User: The target is an anti-sigma-factor antagonist from Desulfonatronovibrionaceae, possibly just one domain of it. The binder is a 126-residue nanobody.

Target sequence: MQGEENQLVLKIDQNIVSANAKEIKEKLKESIPQESGTLVVDLGQVDQVDSIGVGVLIATFNSLKKEGKGFKLVNVDDNLYNLFQVMRLNKHFEIEGKN

Starting nanobody: EVQLLESGGGEVQPGGSLRLSCAASGFTFSLYIMSWYRQAPGKQREWVSTIFVGGVTDYAESVKGRFTISRDNAKNTLYLQMSSLRAEDTAVYYCAAYFLYPSRINPGRNDVKEYWGQGTLVTVKP

The two are predicted to dock like this:
């Protein structure tokens, strides 16, 4: 069970900010695993997430939670990791740093 | 100058309702993530609820179904509608505002602005 759960990995190749929030939100929705499973969002190429971008991430989490699905962020740089902790996002879903 | 001013606190019977307001000034309210926190005597400050830019809400388990966070961007005001109040809800309630923005010192990174109000006391009588 553990470590073999259905996971779909989505790499985000742009910052998550107001200018592209709608596009990013749609990409996230299109990447939701079909049955049970976890959406893994790779932020390795993401340097900046503004307050609207945080809203997109939490909205995606809430949608997945309603369907009993997991949400996980990986490759989060130290600056974003610390800011996500200030926002208490780590209390709701797993956030892994780049190392 | 940033100001957050809470109001609407007071004494209420168990099972009663109160509506808290937080009037904001000195910043572009619609771009801020807004939260309520509370601190009971002798306890650590605890998160109650958050409303994100775009309107998504989140709640601590202890208040889900009883409290509703909302915002009116035209009036620069954050609200907390509290119902089914219990003795354990007695606390000073604080409004907090968060804004993520590009770092002025480290381009390509983010910083956060964080502001707090002075609090409003809610007392649920036995």

Where does the nanobody sit?

Reply: Every structure and outcome here comes from a computational prediction, with no experimental measurement behind it. The site is mostly helical. It includes the target's hydrophobic V54, I58, L83, V86 and M87, along with polar residues such as Q48, D50, S51, N79 and H92. All three of the nanobody's binding loops, CDR1 to CDR3, touch it. Numbering runs sequentially along each chain and follows no antibody scheme.

User: Compare each variant with the incumbent, the best design so far. If the swap N110T were made in the binder, would binding suffer?

Reply: No, predicted binding improves greatly, and this variant becomes the incumbent. In CDR3, N110 rests against the target's Q48 and L83 and makes a backbone hydrogen bond to N79. Threonine keeps the L83 and N79 contacts and adds hydrogen bonds to the target's backbone at D47 and V49. Its short, branched side chain probably suits a spot where a polar loop meets a hydrophobic helix face.

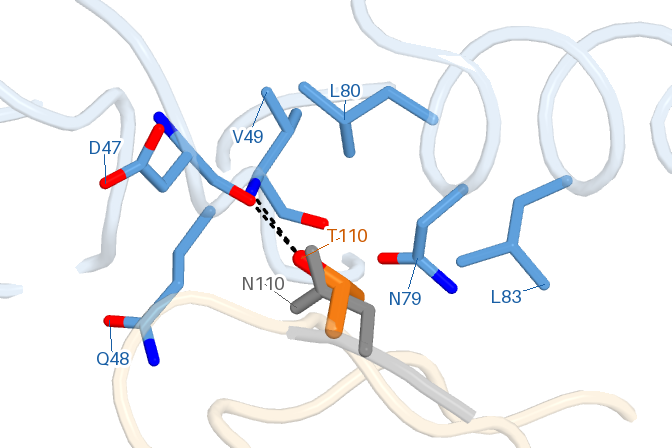
N110T, with the old side chain in gray, the new one in orange, and target residues including D47, V49, N79 and L83 in blue. In every panel, a dashed line is a polar contact in that particular model; the text counts only contacts that most of the models share.

User: Suppose L31W and G108R are introduced together. What happens to binding?

Reply: It is predicted to improve, and both swaps are carried forward. In CDR3, G108 only grazes the target, whereas arginine lies against the target's D47 and forms a salt bridge with it. The binder's P107 also gains a backbone hydrogen bond to the target's Q48. Position 31, in CDR1, makes little contact before or after. The charge pairing is a plausible explanation, but neither swap is tested alone.

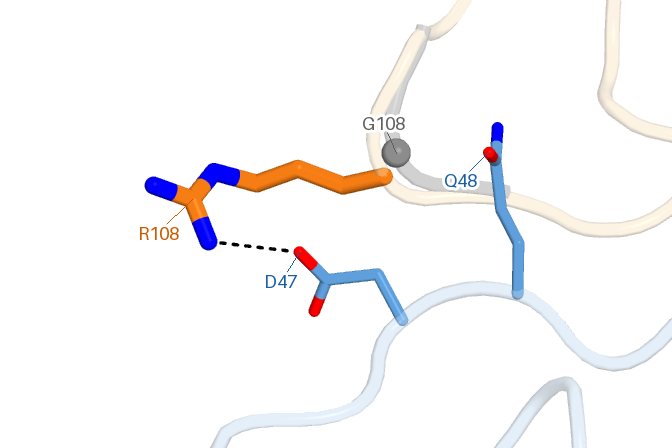
G108R beside the target's D47 and Q48.

User: Is F99G likely to make the binder stickier?

Reply: No, it is predicted to be less sticky, so the incumbent stays. F99, in CDR3, only brushes the target's S51, and glycine makes no steady contact. The binder's W31 gains a backbone hydrogen bond to S51, but L100 loses its backbone bonding there, and R108 no longer rests on the target's D47. In this setting, removing the ring may change how the loop lies.

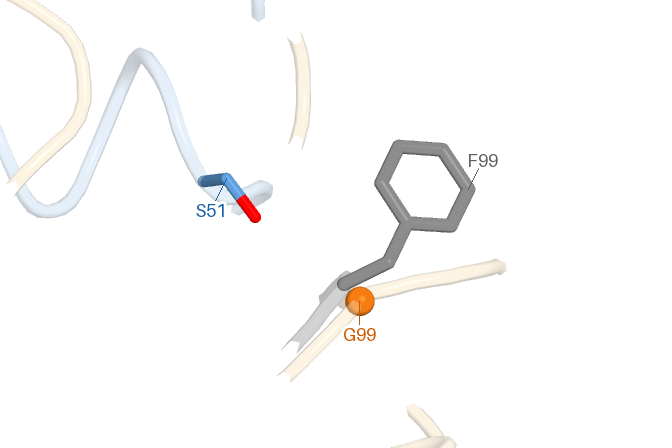
F99G near the target's S51.

User: Identify the impact of F99S on binding strength.

Reply: Computed binding strength decreases, and the swap is dropped. Serine has no lasting contact with the target either. The binder's L100 loses its backbone-to-backbone hydrogen bond with the target's S51, while R109 and V112 lose contacts with the target's Q48 and L83, respectively. Position 99 again seems to act through the rest of CDR3.

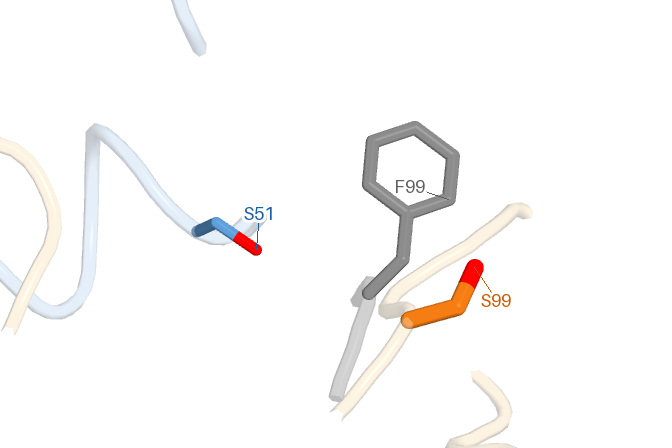
F99S near the target's S51.

User: How does P102L change affinity for the target?

Reply: It lowers predicted affinity, so proline stays. P102, in CDR3, leans on the target's Q48. Leucine instead reaches the target's V49, D77 and N79, pairing its backbone with that of V49. The nanobody shifts and picks up contacts elsewhere, but its L100, P107 and R108 lose contacts with the target's D50, Q48 and D47, respectively. Proline's rigid ring may help hold CDR3 along that target loop.

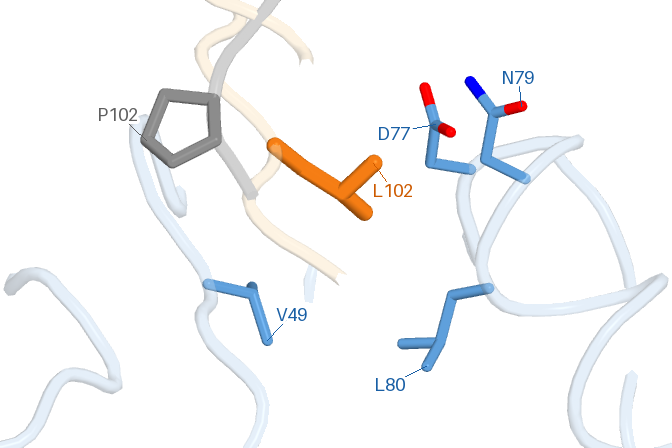
P102L with the target's V49, D77, N79 and L80, the old binder overlaid on the new pose.

User: How would binding shift if the binder took on V53T and L100I?

Reply: It is expected to weaken greatly, and neither swap is kept. Position 53, in CDR2, touches the target's S51 either way. In CDR3, L100 nestles against the target's D50, L83 and M87 and bonds to S51 through its backbone. Isoleucine touches S51 but loses those hydrogen bonds and the M87 contact. Branching closer to the backbone may fit poorly here, though V53T could share the blame.

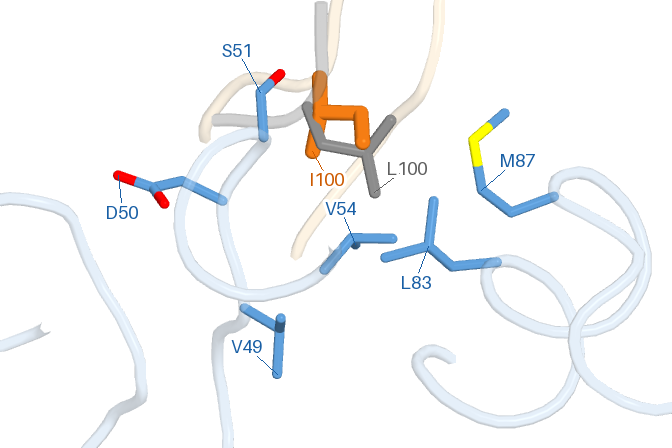
L100I among target residues including D50, S51, L83 and M87.

User: If I33H and F99G were made together, would binding suffer?

Reply: No, modelled binding actually improves, and this variant becomes the incumbent. In CDR1, histidine keeps isoleucine's contacts with the target's S51, V54 and M87 and adds a hydrogen bond to the S51 backbone. G99 only skims S51. The binder's W31 now lies against the target's D50 and hydrogen-bonds to S51, although CDR2 gives up contacts with the target's V54 and A59.

Since F99G alone weakens predicted binding, I33H makes the difference between the two glycine variants, probably because its ring can both pack and hydrogen-bond. Whether glycine helps alongside histidine or is merely tolerated remains open.

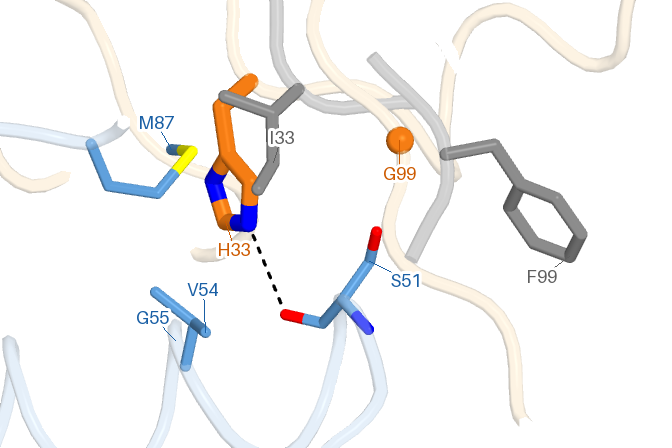
I33H and F99G with the target's S51, V54, G55 and M87.

User: Suppose S103Y is introduced. What happens to binding?

Reply: It is predicted to weaken sharply, so the incumbent stands. S103, in CDR3, hardly reaches the target's Q48, and tyrosine only grazes D47 and Q48. Elsewhere, the binder's W31, R109 and T110 lose hydrogen bonds to the target's S51, Q48 and V49, respectively. The bulky ring seems to disturb the interface while adding little of its own.

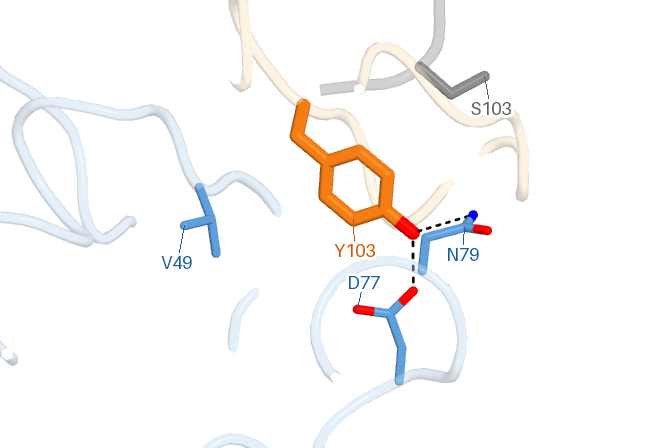
S103Y with the target's V49, D77 and N79, the old binder overlaid on the new pose.

User: Is H33L likely to make the binder stickier?

Reply: No, it is predicted to be far less sticky, and histidine stays. Leucine retains only the contact with the target's M87, losing V54 and S51, including the hydrogen bond. The binder's W31 also loses contacts with the target's D50 and S51, and new packing by CDR2 does not compensate. This supports the idea that a purely hydrophobic side chain does only part of the job here.

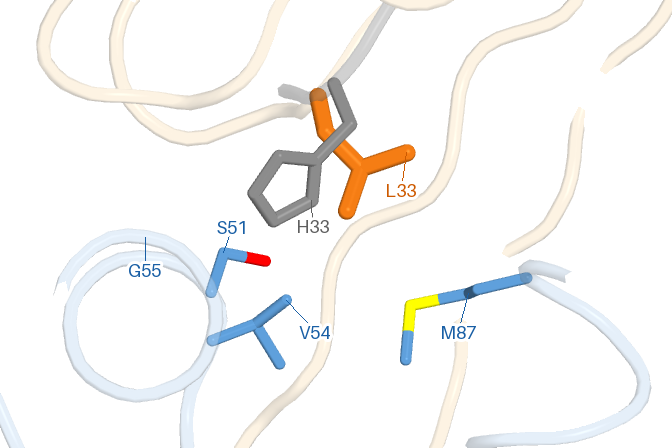
H33L with the target's S51, V54, G55 and M87.

User: Identify the impact of D58Y with P102N on binding strength.

Reply: Predicted strength decreases greatly, and both swaps are dropped. In the incumbent, D58 of CDR2 touches and hydrogen-bonds to the target's H92, while P102 now rests on the target's D50. The variant cannot be placed reliably, so its contacts are unknown. Losing the carboxylate or the proline's stiffness could each matter.

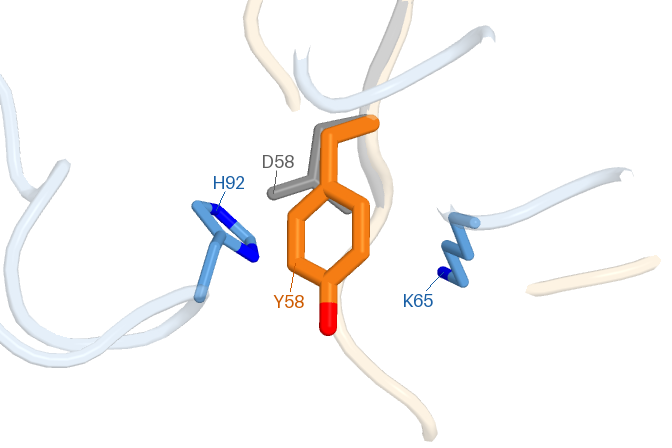
D58Y with the target's K65 and H92, the variant overlaid on the earlier design's pose.

User: How does V56M change affinity?

Reply: It lowers computed affinity greatly, so valine stays. V56, in CDR2, sits against the target's I58 and N62. Methionine keeps only I58, and the binder's Y98 loses contact with the target's M87. A compact side chain may fit this helix face better than a long, flexible one, though these modest changes do not fully explain so large a drop.

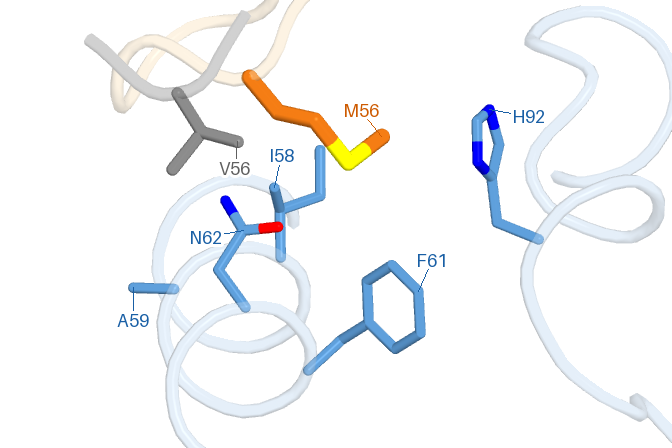
V56M with target residues including I58, F61 and N62.

User: How would binding shift with V56S and P102Y?

Reply: It is expected to weaken greatly, leaving the incumbent in place. Serine trades valine's packing for a hydrogen bond to the target's N62. Tyrosine leaves the target's D50 and spreads across Q48, V49, D77, N79, L80 and L83, hydrogen-bonding to V49 and D77. The nanobody moves, and its W31 loses contacts with the target's D50 and S51. As with P102L, new contacts seem to come at the expense of the existing fit, although V56S may contribute.

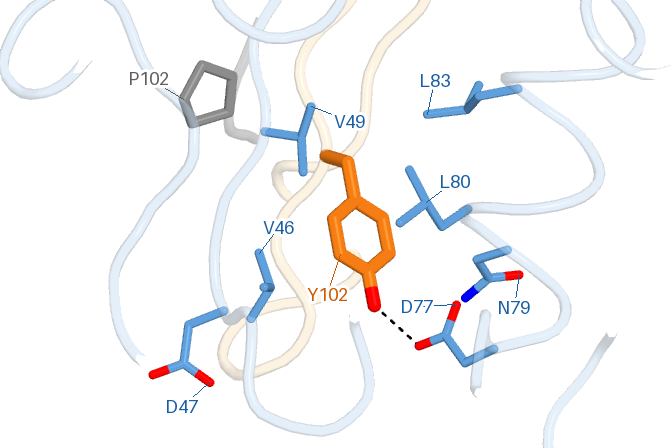
P102Y with target residues including V49, D77, N79 and L83, the old binder overlaid on the new pose.

User: If W31R were made, would binding suffer?

Reply: Yes, predicted binding suffers, and tryptophan stays. W31 covers the target's S18, D50, S51 and I52 and hydrogen-bonds to S51. Arginine retains only the backbone hydrogen bond to S51 and forms no salt bridge with the nearby D50. The broad aromatic surface appears more useful here than a positive charge.

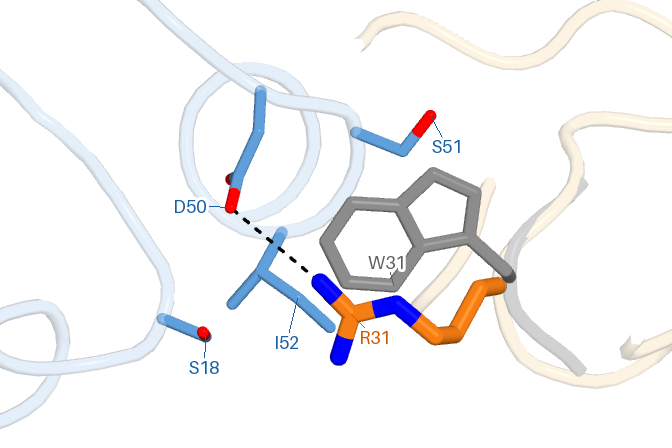
W31R with the target's S18, D50, S51 and I52.

User: Suppose G99L is introduced. What happens to binding?

Reply: It is predicted to weaken severely, so glycine stays. G99 makes only glancing contact with the target's S51, and the leucine variant has no dependable bound structure, so contacts cannot explain the result. With H33 present, the loop may need glycine's small size or backbone freedom, even though phenylalanine does better alongside I33.

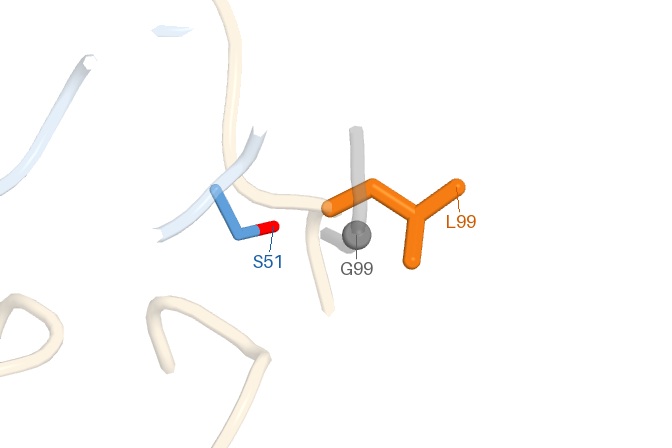
G99L near the target's S51, the variant overlaid on the earlier design's pose.

User: Are W31D and V56F together likely to make the binder stickier?

Reply: No, it is modelled as far less sticky, and neither swap is kept. Aspartate preserves the backbone hydrogen bond to the target's S51 but loses tryptophan's packing, and its charge may repel the target's D50. Phenylalanine keeps valine's contacts and adds the target's F61 and H92. Meanwhile, the binder's H33 loses its bond to the target's S51 and its contact with M87. Either swap could be responsible.

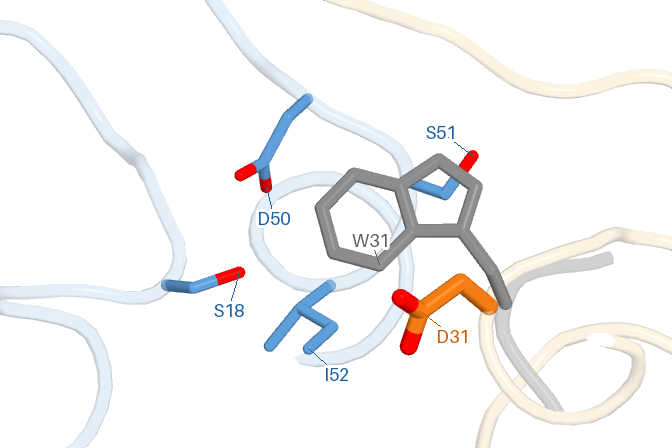
W31D with the target's S18, D50, S51 and I52.

User: Identify the impact of D58E with Y98G on binding strength.

Reply: Computed strength falls steeply, and the incumbent holds. Glutamate lengthens the side chain that bonds to the target's H92, while glycine removes the CDR3 ring that covers the target's V86 and M87. No trustworthy placement emerges for this variant. Uncovering that hydrophobic patch is a plausible cost, but the two effects cannot be separated.

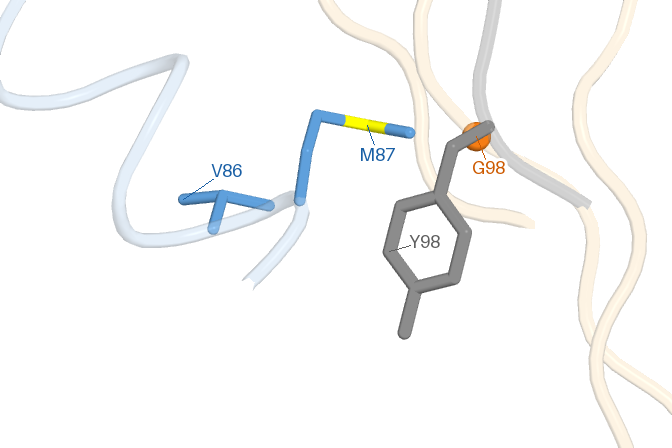
Y98G with the target's V86 and M87, the variant overlaid on the earlier design's pose.

User: How do V53N and T110L change affinity?

Reply: They lower predicted affinity greatly, and both are dropped. In the incumbent, V53 only brushes the target's S51, I52 and G55, while T110 hydrogen-bonds to the target's V49 and N79 and touches L83. The variant's bound position is too uncertain to read contacts from. Leucine is bulkier and lacks threonine's hydroxyl, which may matter, but so may the polar asparagine at 53.

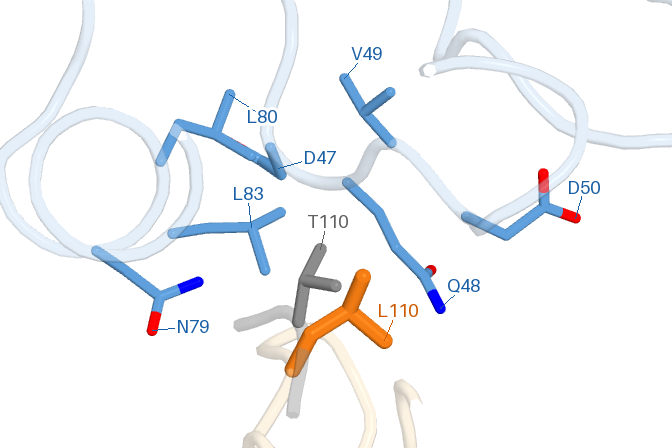
T110L with target residues including D47, V49, N79 and L83.

User: Which design is best overall?

Reply: The one carrying L31W, I33H, F99G, G108R and N110T. It is predicted to bind far better than the start, and its interface is modelled with confidence.

Its sequence: EVQLLESGGGEVQPGGSLRLSCAASGFTFSWYHMSWYRQAPGKQREWVSTIFVGGVTDYAESVKGRFTISRDNAKNTLYLQMSSLRAEDTAVYYCAAYGLYPSRINPRRTDVKEYWGQGTLVTVKP

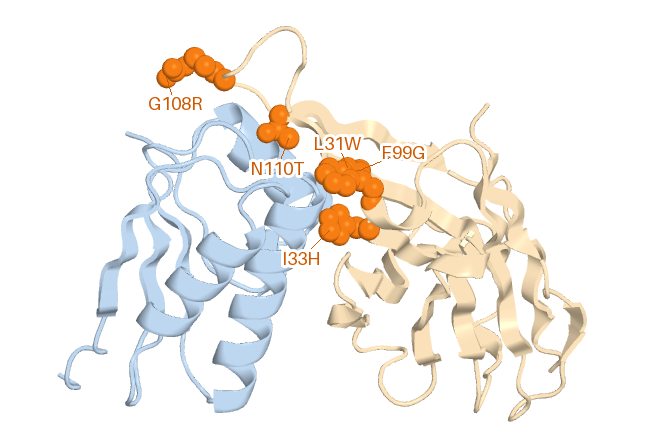
The whole final complex, with the target in pale blue, the binder in pale orange, and side chains that differ from the start as orange spheres.

User: What does this target want from a binder?

Reply: The predictions favor hydrogen bonds along the target's D47 to S51 stretch, combined with packing on the neighboring helices. On the binder, the clearest preferences are a small hydroxyl-bearing threonine at 110, a histidine that both packs and bonds at 33, and a broad tryptophan at 31. They also favor compact valine at 56, proline at 102 and a small residue at 103. The binder's L100 and Y98 cover the target's M87, while D58 and R108 meet the target's H92 and D47, though evidence for those four comes only from paired swaps.

Position 99 depends on context: phenylalanine is favored over glycine or serine alongside I33, and glycine over leucine alongside H33. The predictions argue against charged residues at 31, leucine at 33, and bulkier side chains at 56, 102 or 103. Extra contacts are generally a poor trade when they move the nanobody or loosen its hold around the target's D50 and S51.